# Side-chain swaps in a nanobody against a cysteine-rich CPCC protein

The target was the cysteine-rich CPCC protein from Bacillales: MQNLCLVCGYGQLYEPPVDERGISSDEICPCCGFHYGLDDDDIRDGMNVYEKWREDWISGGCLWFSEGRKPPEDWNPVRQLQGASGSLSENKK

The starting binder was a nanobody of 114 residues: QVQLVESGGGLVQAEGSLRLSCLVSGDIPKFYRMGWYRQAPGKQREFVARILNAGTTFYADSVRGRFTISKDNSKKTLYLQMGSLQPEDTAVYYCRLDNGSDYWGQGTQVTVSS

A model of the two together, with the target as the first chain:
Amino acid sequence: MQNLCLVCGYGQLYEPPVDERGISSDEICPCCGFHYGLDDDDIRDGMNVYEKWREDWISGGCLWFSEGRKPPEDWNPVRQLQGASGSLSENKK
Amino acid sequence: QVQLVESGGGLVQAEGSLRLSCLVSGDIPKFYRMGWYRQAPGKQREFVARILNAGTTFYADSVRGRFTISKDNSKKTLYLQMGSLQPEDTAVYYCRLDNGSDYWGQGTQVTVSS
């Protein structure tokens, strides 16, 4: 299994974003900028934080976040979202 | 290369209001997100509010409905409008900017008297 970002579907995270015990990795996704362990800190507000972040990222133009890690060759954010749609839906809960 | 300076803190009575400002200067990146955090004496720093690049906002449950985060890109300033303040809101409030590198201001003290 690829280490998929739960927000944008980027598939080359260094670690699983959340482990089997529910502990976040502390990694920042280079694609969408979500910081696991920090940006998911307030799940008690009843909102799906990954979905809201995704919507903001999409409305902002699906831009690559990181200045230090470059996008993969032939990176396409629409294709990335489409290819990961099943996985992102399953992690919505 | 990015500097953050908070202002607007002070002493206020319970149920009062304050507006915090955070001025951003230096080499400001094109894509970033900002937020407010706070730390009361003897406690860990906690999340208060966040605003994303396209304007989406998040709030801690303890402040939802009372605080409003906003930004003015032309003034390079982040705001936190705090209403219905209570003594438990007493803390040093920190501005944060994140573009893959993490920048923090030095904080501004908010004290809410009962």

Residues are numbered sequentially along each chain, not by an antibody scheme.

The site combined acidic and hydrophobic surfaces. Binder CDR2 surrounded the target's helical D56, hydrogen bonding to it through the backbone of A54, G55 and T56. Binder R33 and R50 formed salt bridges with target D39, while framework F47 lay against target D42. In CDR1, binder F31 met the target loop carrying L63 and F65.

All structures and binding outcomes here were computed, and none was measured. Each mutant was compared with the parent sequence, meaning the best design up to that point.

## 1. L52->N

With L52->N, the binder was predicted to bind far worse. This CDR2 leucine had rested against target W53 and D56, and the mutant could not be placed reliably. Asparagine is similar in size but polar, so the loss suggested a need for nonpolar surface beside the tryptophan.

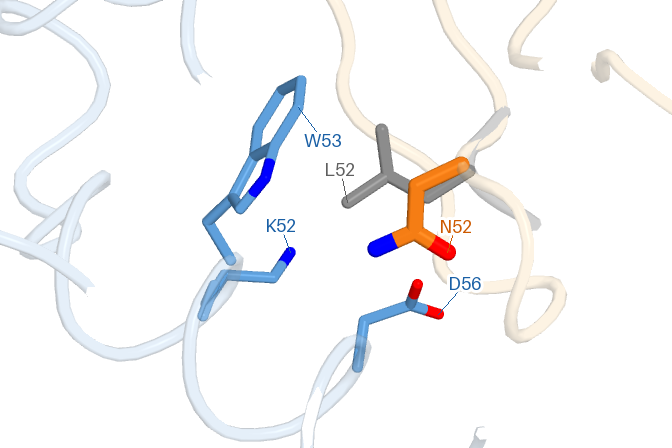
L52->N overlaid on the parent pose, with the old side chain gray, the new one orange, and target K52, W53 and D56 blue. Throughout, dashed lines are the polar contacts of just the one model drawn; the text counts only contacts that most of the models share.

## 2. F31->I

Edited by F31->I, the binder was expected to bind more strongly. Phenylalanine had contacted target L63, whereas isoleucine reached both L63 and F65. Binder T56 also gained contact with target K52. The compact, branched side chain probably fitted this hydrophobic loop better than a flat ring, and the swap entered the parent sequence.

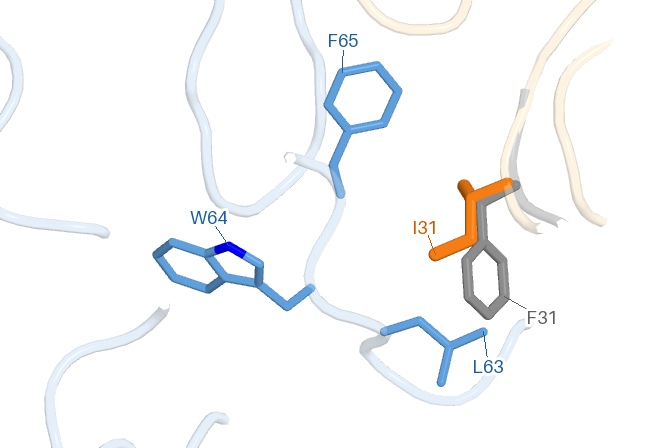
F31->I beside target L63, W64 and F65.

## 3. R96->F

In the R96->F mutant, predicted recognition of the target was poorer. The CDR3 arginine had only grazed target L38, while phenylalanine packed against it. The added contact did not explain the decline, although losing a positive charge near an acidic surface may have mattered.

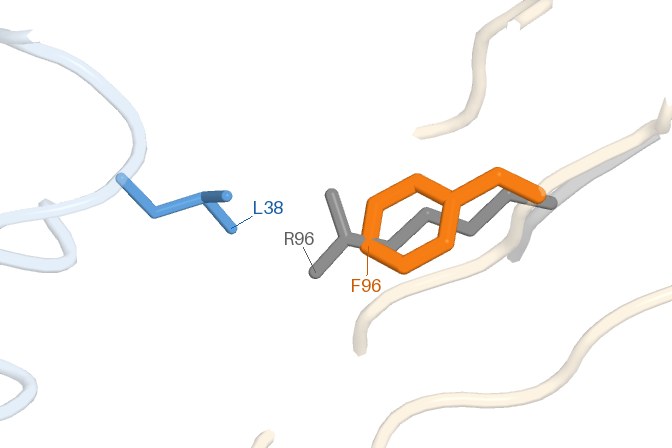
R96->F beside target L38.

## 4. R50->K + L52->I + T56->K

The R50->K + L52->I + T56->K mutant was modelled as binding far less strongly, and no dependable complex emerged. In the parent sequence, R50 had paired with target D39 and D42, L52 had covered target W53, and T56 had hydrogen bonded to target D56. Reshaping the leucine or removing the threonine hydroxyl could have disturbed CDR2, but no single swap could be blamed.

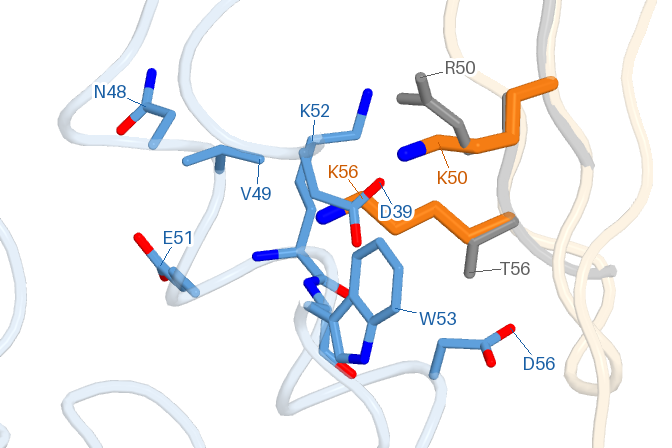
R50->K and T56->K overlaid on the parent pose, near target D39, K52, W53 and D56.

## 5. A54->L

For A54->L, computed binding was far lower. Alanine had sat against target D56 and hydrogen bonded to it through the backbone. The mutant had no convincing bound arrangement, suggesting that this closely fitted turn lacked room for leucine.

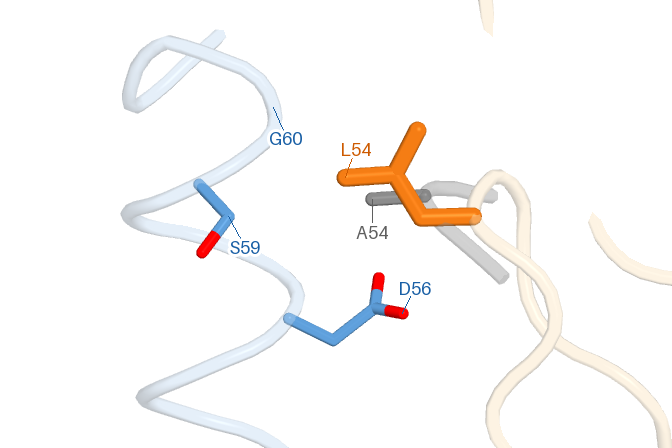
A54->L beside target D56, S59 and G60.

## 6. T57->S + F58->E

With T57->S + F58->E, the binder was predicted to bind far worse, and its placement became uncertain. Binder T57 had made a backbone hydrogen bond with target K52, while F58 had lain across target V49, K52 and W53. Replacing that ring with a carboxylate seemed the harsher change, though the swaps were not tested separately.

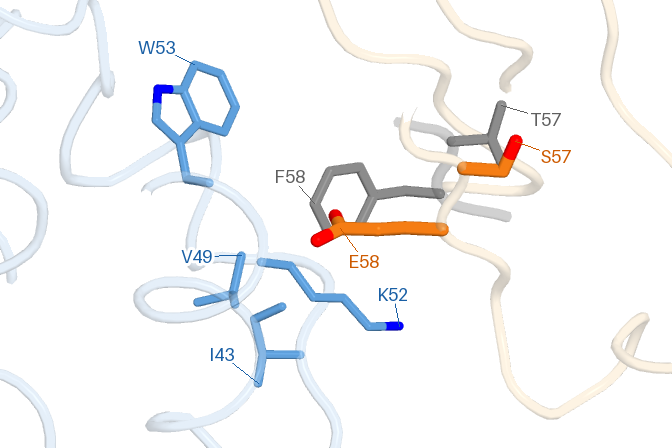
T57->S + F58->E near target I43, V49, K52 and W53.

## 7. I31->T

After I31->T, the binder was expected to bind less strongly. Threonine kept the contact with target L63 but lost F65. It branches like isoleucine but is shorter and more polar, so it probably covered the hydrophobic patch less well.

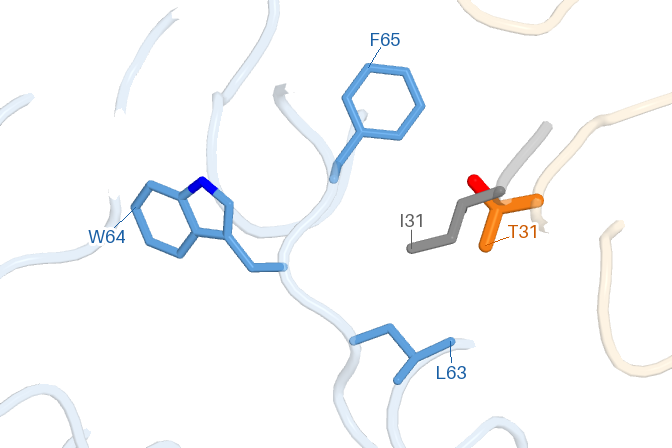
I31->T beside target L63, W64 and F65.

## 8. I31->Q + R96->N

In the I31->Q + R96->N mutant, modelled recognition was poorer. Glutamine still reached target L63 and F65, while asparagine lost the arginine's marginal contact with target L38. The cost could have come from placing a polar amide against hydrophobic residues, from removing the positive charge, or from both.

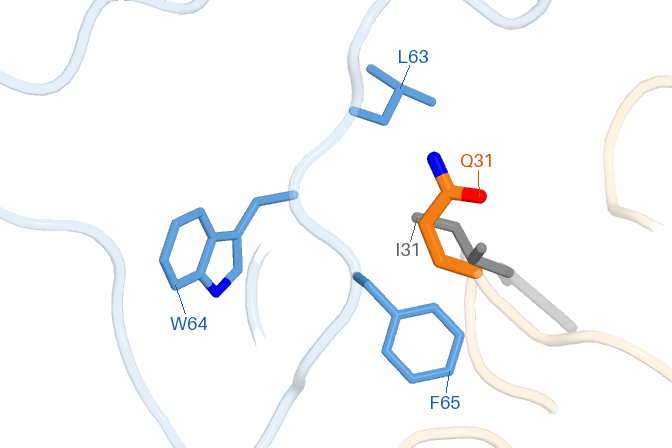
I31->Q beside target L63, W64 and F65.

## 9. N53->Y

The N53->Y mutant was predicted to bind more strongly. Asparagine had only brushed target D56. Tyrosine made a backbone hydrogen bond to that residue and settled against target G60 and L63. Its ring plausibly linked the CDR2 contacts to the hydrophobic patch already used by binder I31. This mutant became the parent sequence.

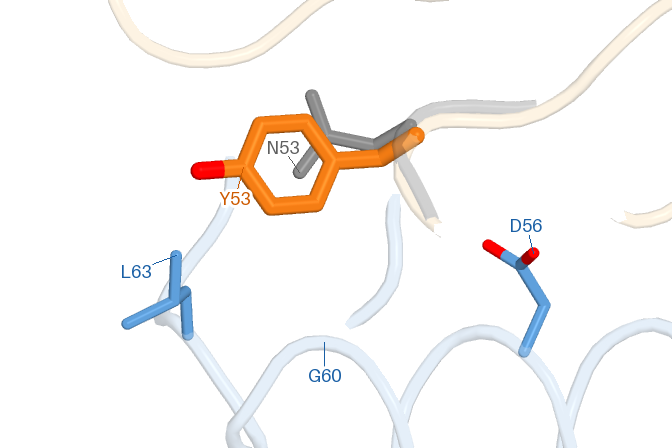
N53->Y beside target D56, G60 and L63.

## 10. K30->R + G55->N + N99->S

For K30->R + G55->N + N99->S, computed binding was higher. Binder R30 lightly touched target L63, where lysine had made no lasting contact, and N55 kept glycine's backbone bond to target D56. In CDR3, S99 retained a faint contact with target F65 but not E67.

Elsewhere, binder R50 gained packing against target D39, and binder D61 left target R44. These small shifts singled out no cause, and all three swaps were carried forward.

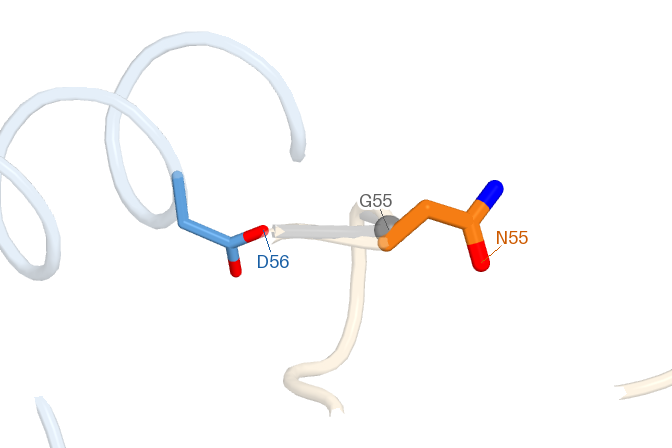
G55->N beside target D56.

## 11. S99->V

With S99->V, the binder was predicted to bind worse. Both side chains merely skimmed target F65, but binder R33 lost its salt bridge to target D39 and gained a hydrogen bond to the backbone of target C32. Binder P29 and D61 picked up contacts with target E67 and R44, respectively. The cost may therefore have been indirect, arising from this rearrangement.

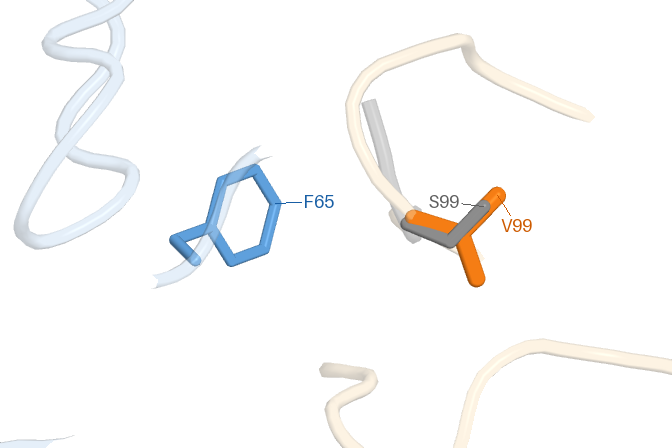
S99->V beside target F65.

## 12. Y53->D

Edited by Y53->D, the binder was expected to bind far less strongly, and no reliable pose was found. The swap removed the ring that had covered target G60 and L63. It also put a negative charge where the backbone had bonded to target D56, probably adding repulsion to the lost packing.

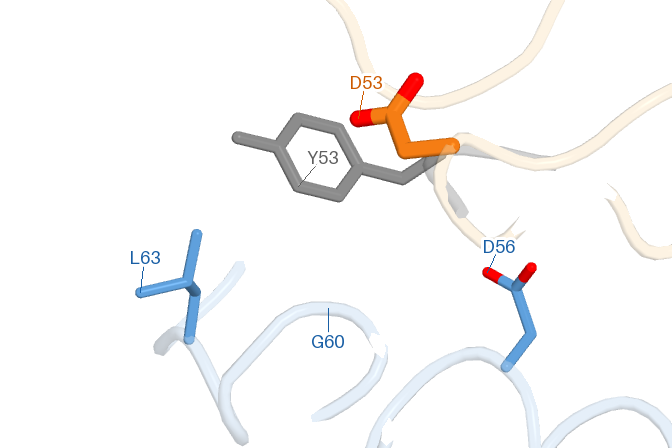
Y53->D overlaid on the parent pose, near target D56, G60 and L63.

## 13. I31->F

In the I31->F mutant, predicted recognition was far poorer. The restored phenylalanine touched target F65 but lost L63. Packing also disappeared between binder R50 and target D39, and between binder F58 and target W53. As in the starting design, the ring engaged only part of the patch that isoleucine spanned, suggesting that shape mattered alongside hydrophobicity.

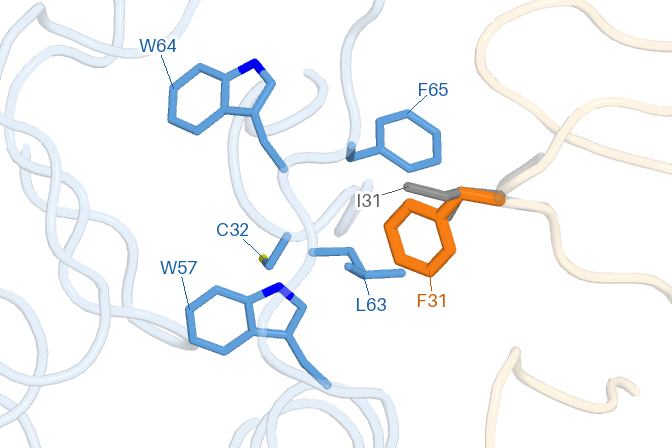
I31->F among target C32, W57, L63, W64 and F65.

## 14. I31->D + D98->S

The I31->D + D98->S mutant was modelled as binding far less strongly and could not be positioned with confidence. Binder I31 had rested on target L63 and F65, whereas D98 in CDR3 had no stable partner on the target. A charge on the hydrophobic patch was the likelier cause, though the pairing left this unproven.

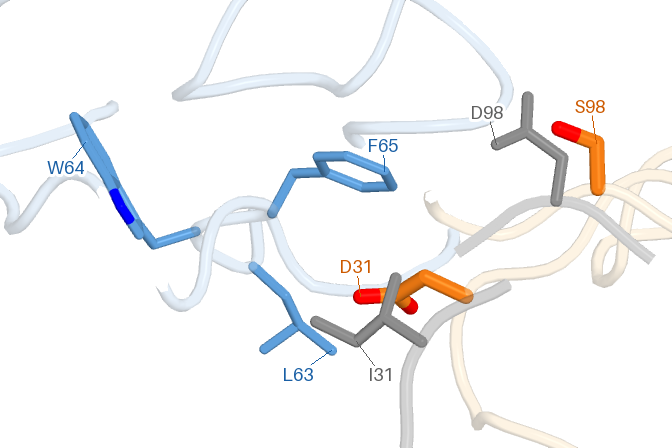
I31->D + D98->S with target L63, W64 and F65.

## 15. R50->K + Y59->K

For R50->K + Y59->K, computed binding was higher. Binder R50 had paired with target D39 alone in the parent sequence, whereas K50 bridged both D39 and D42. Binder Y59 had grazed target D42, and K59 made no persistent contact.

In the binder framework, Y37 gained packing and a hydrogen bond with target D42, and F47 reached target I43. Meanwhile, binder T56 and T57 lost contacts with target K52, as did F58 with target W53. Fuller engagement around target D42 apparently outweighed these losses. Both swaps were kept, with neither credited alone.

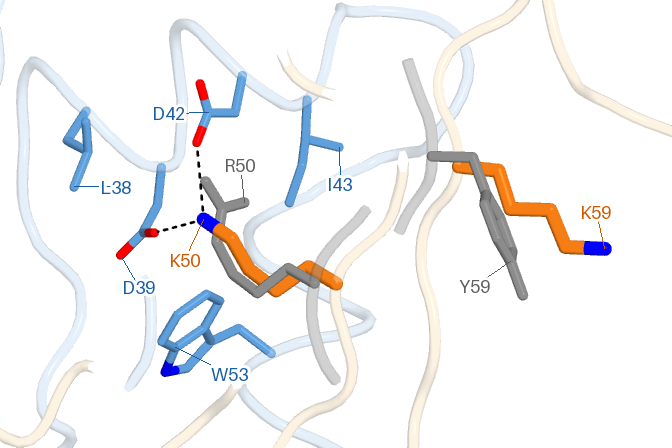
R50->K + Y59->K near target L38, D39, D42, I43 and W53.

## 16. N55->D

With N55->D, the binder was predicted to bind about equally well. Aspartate preserved the backbone hydrogen bond to target D56, which glycine and asparagine had also made. A contact through the main chain probably explained the tolerance for a negative charge here. The parent sequence kept N55.

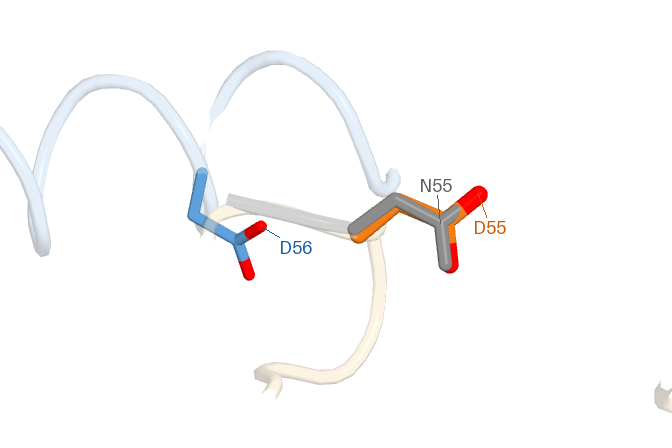
N55->D beside target D56.

## 17. K50->R + Y53->N + T56->L

After K50->R + Y53->N + T56->L, the binder was expected to bind far less strongly, and it gave no trustworthy complex. The swaps replaced the lysine bridging target D39 and D42, the ring on target G60 and L63, and the threonine bonded to target D56. Earlier designs had been placed on the target with R50 and N53, which cast suspicion on the leucine without isolating it.

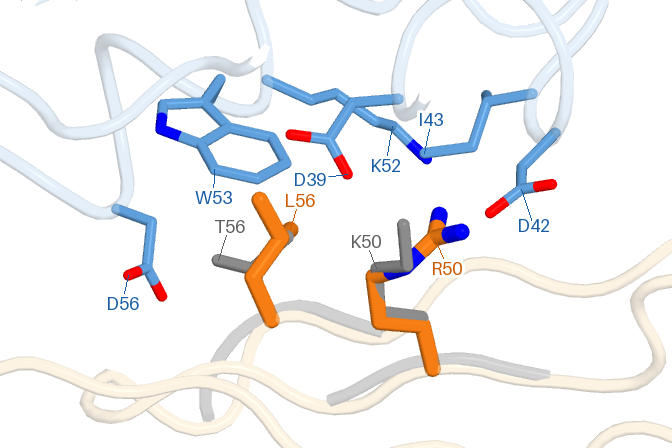
K50->R and T56->L overlaid on the parent pose, near target D39, D42, K52 and D56.

## 18. I31->F + Y53->W + A54->N

In the I31->F + Y53->W + A54->N mutant, modelled recognition was far poorer, with no well-defined binding mode. Binder I31 and Y53 had shared target L63, while A54 had fitted against target D56 and S59. Every swap added bulk, so crowding was a plausible cause, although their separate effects remained unknown.

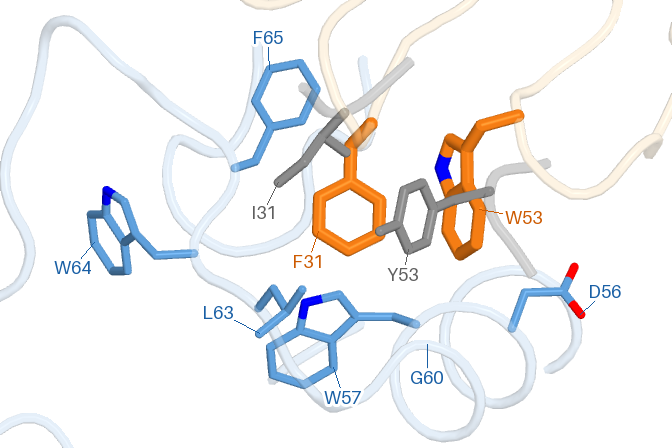
Y53->W and I31->F near target D56, G60, L63 and F65.

## The final design and what the target wanted

The best design was mutant 15, predicted to bind far better than the start and modelled with a confident interface. It carried K30->R + F31->I + R50->K + N53->Y + G55->N + Y59->K + N99->S.

Its sequence was: QVQLVESGGGLVQAEGSLRLSCLVSGDIPRIYRMGWYRQAPGKQREFVAKILYANTTFKADSVRGRFTISKDNSKKTLYLQMGSLQPEDTAVYYCRLDSGSDYWGQGTQVTVSS

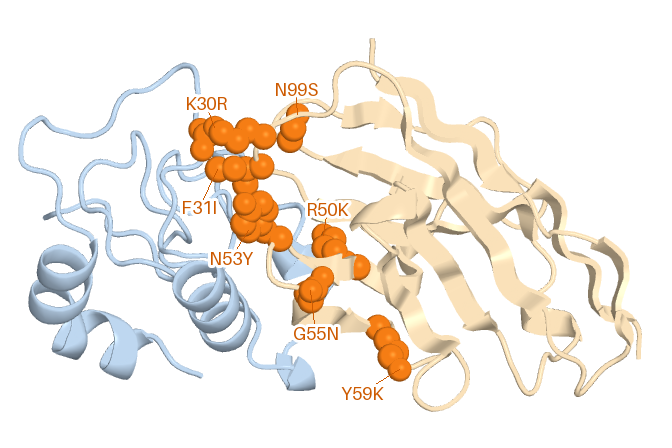
The final complex, with the target pale blue, the binder pale orange and side chains that differ from the start as orange spheres.

The predictions favored a CDR2 whose backbone, from position 53 to 56, hydrogen bonded to target D56. The preferred binder side chains were nonpolar leucine at 52, tyrosine at 53 and small alanine at 54, while position 55 was more permissive. Binder T56 supplied a hydroxyl and F58 an aromatic face, though both were changed only alongside other residues.

At target L63 and F65, the predictions favored a medium-sized aliphatic side chain, isoleucine, at binder position 31. At target D39 and D42, they favored a positive residue at binder position 50, best as lysine accompanied by K59, with support from framework Y37 and F47. Binder R33, never varied, contacted target G33, W53 and F65.

The changes to avoid in the binder, according to these predictions, were polar or aromatic residues at 31, asparagine at 52, an acid at 53 and possibly 58, bulk at 54, phenylalanine at 96 and valine at 99.